The target, a very short patch repair endonuclease from Oxalobacteraceae, has the sequence: MIDIVDKLVRSRMMAANKAKNTKPELLLRRFLHGKGFRYRIHVRSLPGSPDLVLAKYNLVIFVHGCFWHQHVGCRFATTPDERREQWQAKFAGTLARDAQHITALRQGGWRVFLIWECGLTKGQAGQSLEWLPEAVRDASLDFISWPEPAVGLSKRST

The starting binder, a nanobody, has the sequence: QVQLQESGGGLVQAGDSLRLSCTTSGSISLIQTMGWFRQAPGEEREFGASIRRFGSTEYADSVKGRFTISRDNAKNTVYLQMNSLKAEDTAVYYCAAKTYNIRTLTGTFDYWGQGTQVTVSS

A model of the two together, with the target as the first chain:
């Protein structure tokens, strides 16, 4: 008897691990390198194993897949209809771990940038990273989650 | 904690312009989006305009082309330039901040100013 849900969860976890050095992550690294920044990658000794560590700026960067990490308000943060409760429980666990890692990093004095893959892919309106070099240098910016999705807003009817 | 203070409201004639200001203070590093909402008497509060931390803007259809949201980061101030005002723009205008909650990894408009009255007479 095969537990299809457990297999799907393991497959998604293996794909997420294999996603280190993903095309969006490489785009970000090339951008920062082209702007003259030095960084270490995939530092496992820090909470959540940040994708980039810019030690000069006391900064860690996570590159988050919008589906797996559930980018709230993003069109790519969907929940599959099949086995919906099991997916919701899995996502809740991921969100709890992400929040725990970010909290631990910030308590350790790290600045934390969450950069969502929807802002890094060509198919997502091509949002610019030109804000990033100045933000890295600005020590007062101790947390960023970018890009912010459009907010569903009620329109007043006349 | 984030504190918001609106200013610039008042009484104007239809067709006039008015600029609202909203100054922020406190824990501003968690602010994702600044917004202007409005509430006419007897109506629900409705979205007017927003500006994200890194510059992108959004407008309600009823004000698009007439209102412009902008920001001066040095002053921690967001502006709403309101042109070609109409009687239906009469409302209390609220500045709001959408902040990121680290515990839930969500952004919500949790901080609101006290509001500033804009009255457009015809």

The site combines a helix carrying target L95, D98, A99 and I102, a strand running from target F143 to W146, and the stretch beyond it, including the acidic E148. All three binder CDRs reach this surface. Numbering is sequential along each chain rather than by an antibody scheme. All structures and binding effects here are computed, not measured.

The first trial makes two CDR3 mutations, K to V at position 98 and L to M at position 105. The lysine grazes target P149 and V151, and the leucine rests on target L95, D98 and A99. If we introduce both, we see tighter predicted binding, and they are kept. The methionine lies against target L95 and I102. Its flexibility may suit the helix, or shedding a charge beside nonpolar residues may help.

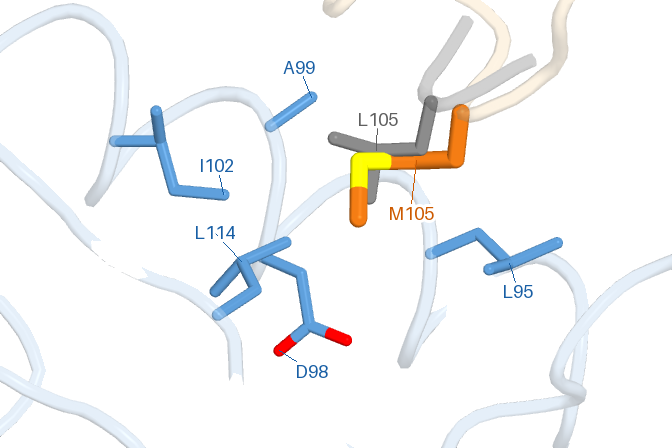
L to M at position 105 beside target L95 and I102, with the old side chain gray, the new one orange and target residues blue. Here and below, any dashes link polar atoms that lie close in one sampled model; the text follows the consensus of the predictions, so the two can differ.

Next come T to N at position 33, I to L at 102 and T to V at 106. The old residues respectively skim target E148 and V151, press on target I102, R106 and F143, and meet target V72. Bearing these substitutions, the binder is predicted to bind less strongly, so they are dropped. The asparagine settles against target V151 and the valine keeps V72, but the leucine loses target I102, perhaps because it branches differently.

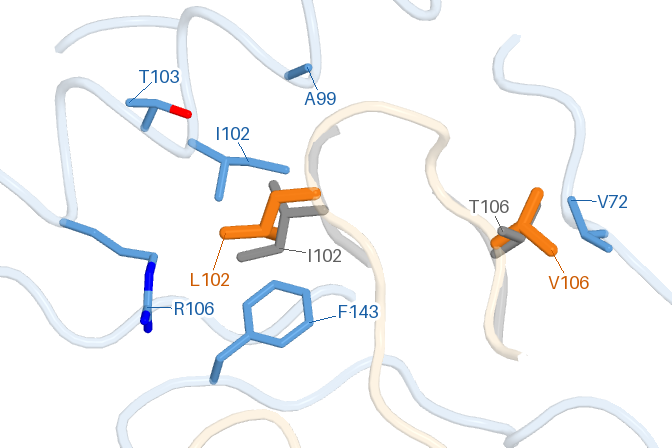
I to L at position 102 and T to V at 106, with target V72, I102 and F143.

Now take Y to F at position 100, which lies on target F143 and S145, and G to A at 107, which brushes target V151. The pair is likely an improvement in predicted binding, and is carried forward. The phenylalanine keeps the same partners, and the alanine just reaches target V72. Possibly the ring sits better without a hydroxyl to bury, or alanine steadies the loop.

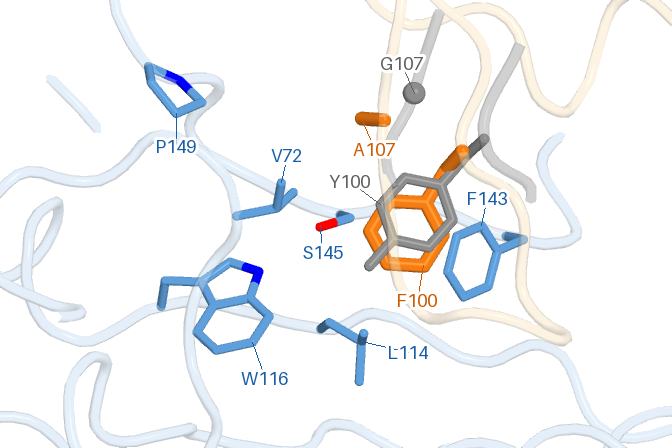
Y to F at position 100 and G to A at 107, with target V72, F143 and S145.

The fourth trial combines Q to E at position 32, M to I at 34 and F to Y at 100. The glutamine leans on target E148, the methionine has no steady partner, and the phenylalanine covers target F143 and S145. Judged against the running best, the modelled hold is looser, and the variant is discarded. These positions keep their contacts, so acid facing acid and the restored hydroxyl are both suspects.

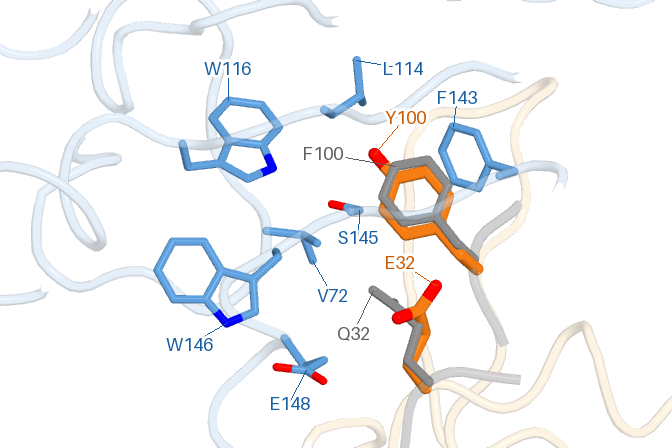
F to Y at position 100 and Q to E at 32, with target F143, S145 and E148.

Then come E to D at position 58 and R to A at 103, residues that only skirt target A150 to G152 and target A99, respectively. For this pair, predicted binding is steady, and the running best stands. The aspartate grazes target L153 and the alanine still grazes A99, suggesting that neither position bears much load in this pose.

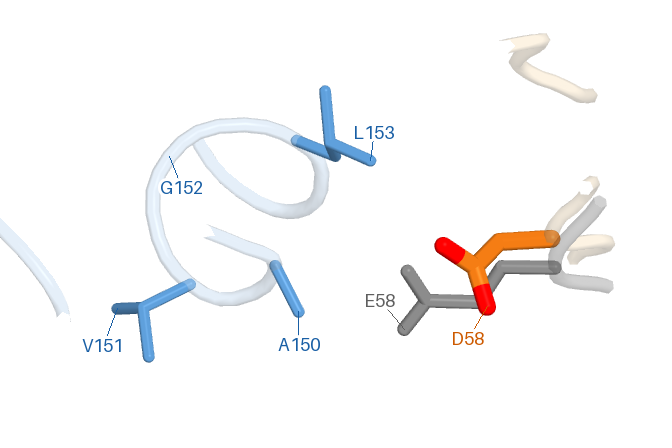
E to D at position 58, with target A150 to L153.

The sixth trial makes Q to Y at position 32, E to F at 58 and I to V at 102. The glutamine meets target E148, the glutamate skims target A150 to G152, and the isoleucine touches target I102, R106 and F143. The change seems to hurt predicted binding and is set aside. The tyrosine gains target S145 and P149, but the phenylalanine finds no steady partner and the valine, perhaps too short, loses target R106.

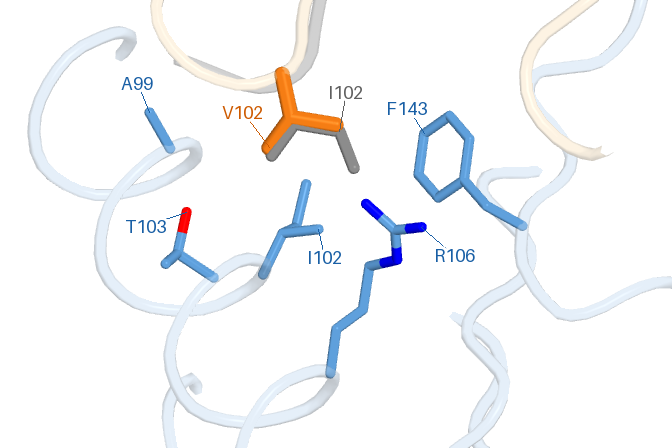
I to V at position 102, with target I102, R106 and F143.

Next are F to W at position 100, on target F143 and S145, and A to G at 107, at the edge of target V72. If we introduce them, modelled binding loosens, so neither stays. Tryptophan finds no new partner for its bulk and glycine loses its slight contact; either could be responsible.

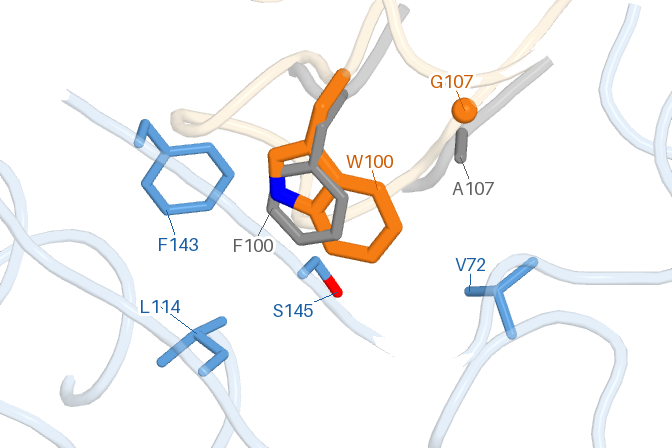
F to W at position 100 and A to G at 107, with target V72, F143 and S145.

The eighth trial brings Q to N at position 32, R to H at 52 and T to I at 106. The glutamine and arginine both lie against target E148, the arginine hydrogen-bonds to the backbone of target E148 and P149, and the threonine grazes target V72. Bearing these, the binder is predicted to bind more strongly and becomes the running best. The histidine meets target W146 and E148, the isoleucine sits firmly on target V72, and the asparagine makes only light contact. The pose shifts, bringing binder T33 onto target E148 and framework residues F37 and F47 onto target S154 and A150. This reseating may matter more than any single side chain.

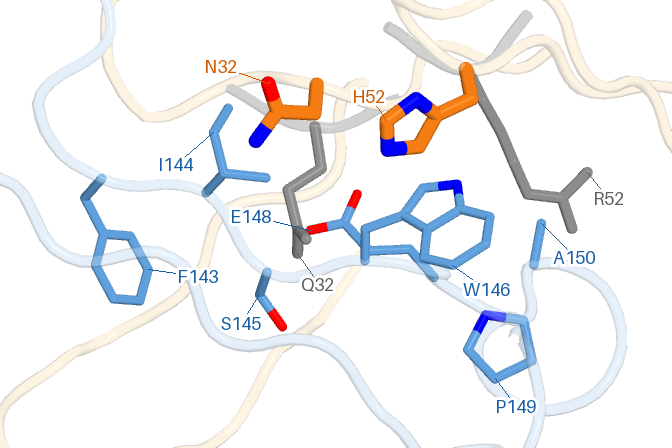
R to H at position 52 and Q to N at 32, with target W146 and E148.

Now try N to Y at position 32, which skims target F143 to S145 and E148, and T to D at 33, which hydrogen-bonds to target E148. This is likely a large setback in predicted binding, and is rejected. The tyrosine bonds to the backbone of target S145 and the aspartate to that of target G152 and L153, but the pose moves and the framework contacts rearrange. Repulsion between the aspartate and target E148 is a plausible cause.

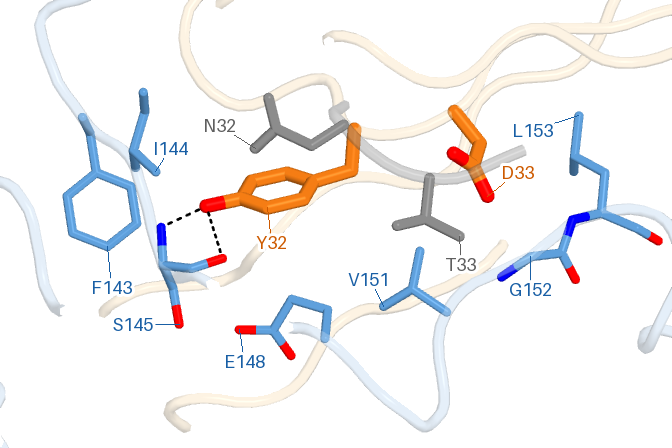
N to Y at position 32 and T to D at 33, with target S145, E148 and L153.

The tenth trial makes T to I at position 108 and F to L at 109. The threonine brushes target S157, while the phenylalanine spans target A150, L153, S154 and S157, with a backbone hydrogen bond to the last. Against the running best, the predicted hold is looser, so both go. The leucine retains only target L153, which the isoleucine grazes. Leucine probably cannot cover what the ring does.

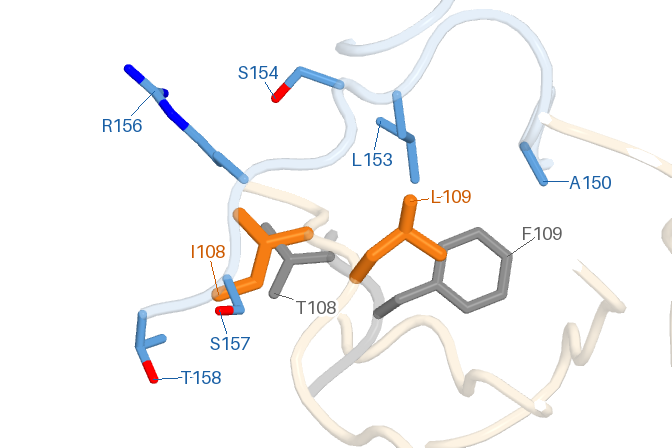
F to L at position 109 and T to I at 108, with target A150, L153 and S157.

Then we have H to R at position 52, S to G at 56 and T to S at 108. The histidine lies on target W146 and E148, the serine has no steady partner, and the threonine brushes target S157. For this set, computed binding is lower, and it is dropped. The arginine regains a backbone bond to target E148, but the pose shifts and binder T33 loses that residue. This suggests that histidine supports the newer seating.

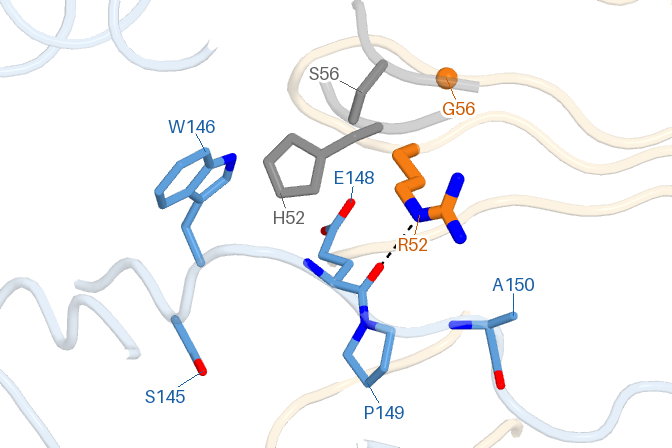
H to R at position 52 and S to G at 56, with target W146 and E148.

Next come E to R at position 58 and F to N at 109. The glutamate now lies along target P149 to V151, hydrogen-bonding to the backbone of A150 and V151, and the ring covers target A150, L153, S154 and S157. The change seems to hurt predicted binding badly and is discarded. The arginine bonds only to the backbone of target P149, and the asparagine touches only target S154. Arginine cannot replace a carboxylate as an acceptor for backbone amides, though the lost ring probably costs too.

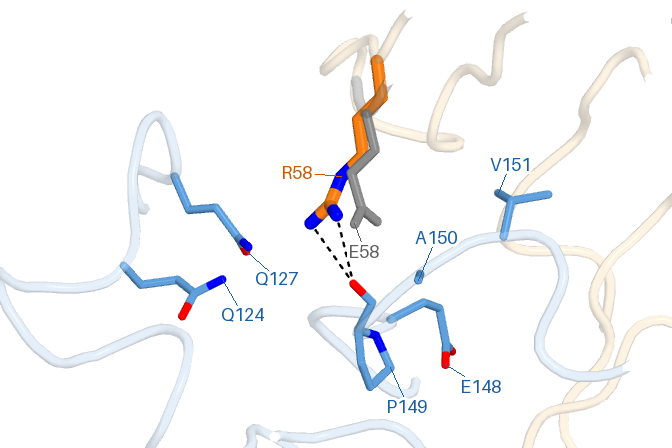
E to R at position 58, with target P149, A150 and V151.

The thirteenth trial makes I to L at position 106, on target V72, and A to E at 107, now against target L153. If we introduce both, predicted binding is far looser, and neither is kept. The leucine holds its contact, while residue 107 trades L153 for a backbone bond to target R156. A long, charged side chain probably fits this nonpolar spot poorly.

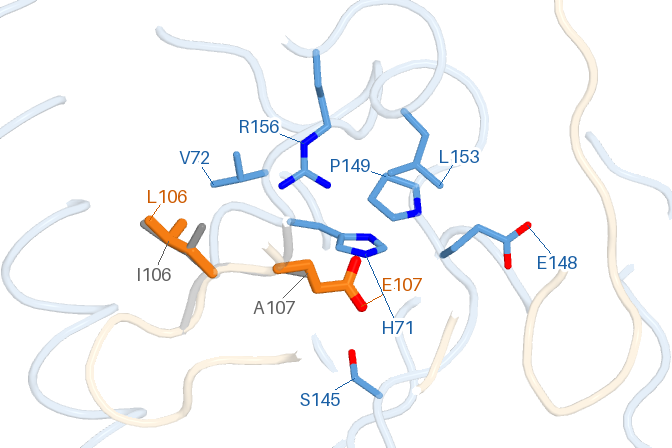
A to E at position 107 and I to L at 106, with target V72, L153 and R156.

Consider L to M at position 30, on target F143, and I to F at 102, on target I102, R106 and F143. Bearing these, the binder has about the same predicted strength, and the running best stays. Both keep their partners, so these positions apparently tolerate some other hydrophobic shapes, although binder F109 loses target S157.

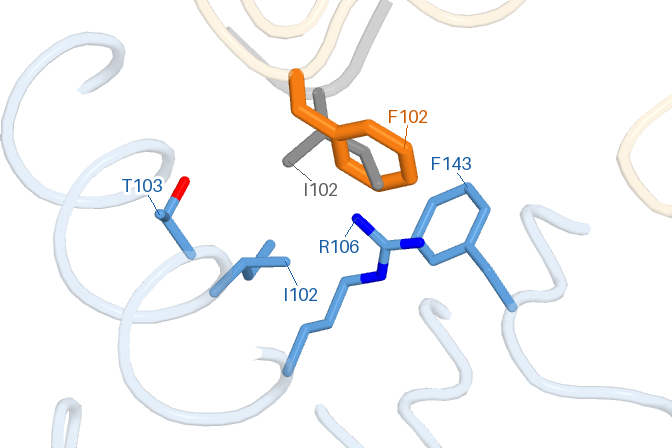
I to F at position 102, with target I102, R106 and F143.

Now come E to F at position 58, bonded to the backbone of target A150 and V151, and A to F at 107, against target L153. The pair is likely a large setback in modelled binding, and is rejected. The rings land elsewhere, 58 on target P147 to P149 and 107 on target S145 and E148. Lost hydrogen bonds and crowding could both contribute.

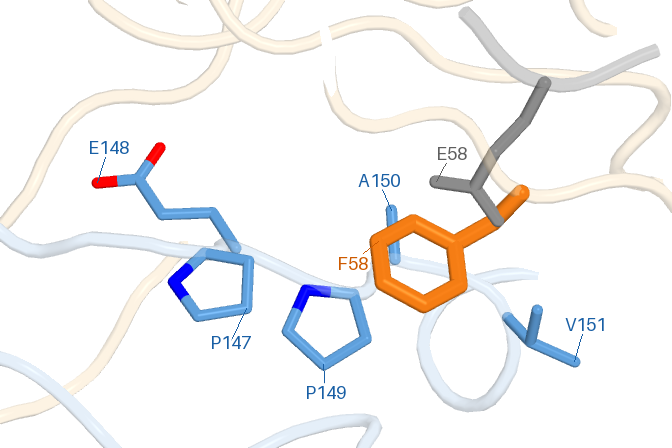
E to F at position 58, with target P147 to V151.

The sixteenth trial makes N to R at position 32, lightly touching target F143 to S145 and E148, and V to I at 98, against target L153. Judged against the running best, the predicted hold is far looser, so both are dropped. The model cannot place this binder reliably, leaving no contacts to explain the result.

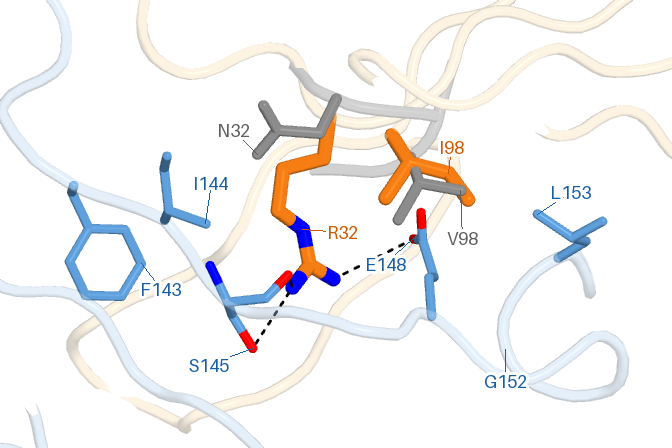
N to R at position 32 and V to I at 98, with target S145, E148 and L153.

Next are L to M at position 30, on target F143, and F to S at 109, across target A150, L153, S154 and S157. For this variant, predicted binding is much lower, and it is set aside. The methionine keeps its partner, whereas the serine merely grazes target L153 and neighbouring contacts loosen. Since the methionine appeared earlier in a neutral pair, the missing ring is the likelier cause.

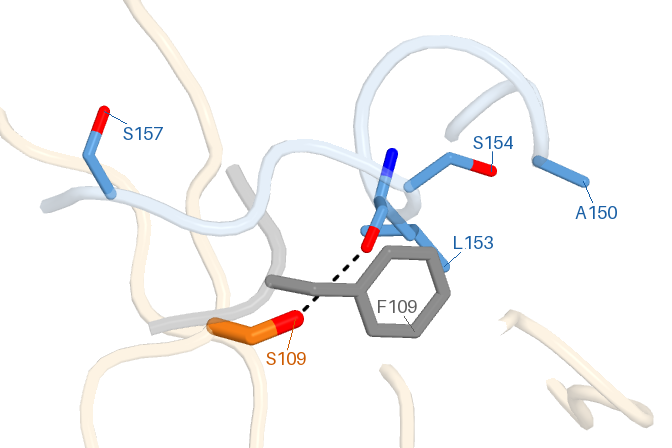
F to S at position 109, with target A150, L153, S154 and S157.

Then take H to F at position 52, F to I at 54 and F to Q at 109. The histidine meets target W146 and E148, F54 nestles among target W131, A135, L141 and I144, and F109 covers target A150, L153, S154 and S157. The change seems to hurt predicted binding and is not kept. The pose shifts: the new phenylalanine loses target W146, the isoleucine gains it but loses A135 and L141, and the glutamine finds no steady partner. Any of these could contribute.

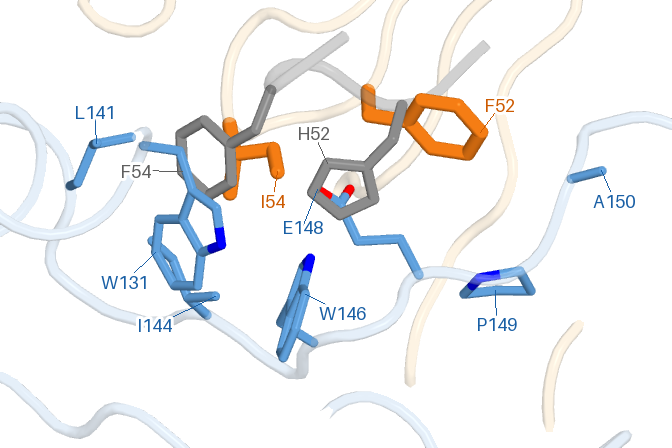
F to I at position 54 and H to F at 52, with target W131, I144, W146 and E148.

The overall best is the design from the eighth trial, predicted to bind far better than the start, with a confidently modelled interface: QVQLQESGGGLVQAGDSLRLSCTTSGSISLINTMGWFRQAPGEEREFGASIHRFGSTEYADSVKGRFTISRDNAKNTVYLQMNSLKAEDTAVYYCAAVTFNIRTMIATFDYWGQGTQVTVSS

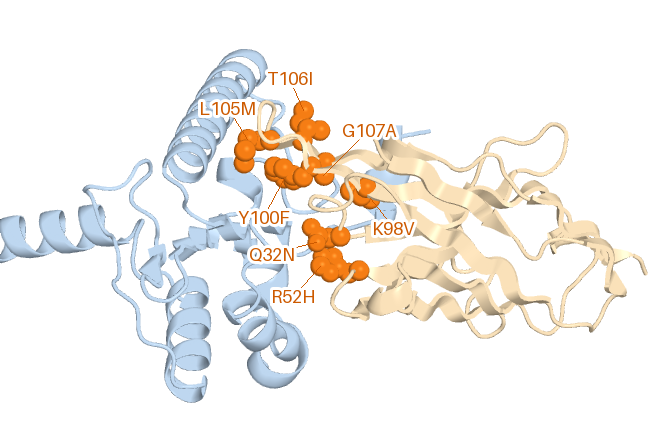
The final complex, with the target pale blue, the binder pale orange and side chains that differ from the start as orange spheres.

The predictions favor broad hydrophobic coverage of this target. On the binder, that means L30, F100 and I102 around target F143, M105 on the helix, I106 on target V72, and F54 beside target W131. Further along, target A150 to S157 is covered by binder F109, framework F37 and F47, and the compact V98 and A107. The favored polar anchors are binder T33 and H52 at target E148, and binder E58 on the backbone of target A150 and V151.

Because mutations came in groups, individual preferences remain inferences. Still, the predictions argue against replacing the ring at binder position 109, putting acids near target E148, placing bulky residues at binder positions 32 or 107, and giving up the carboxylate at 58.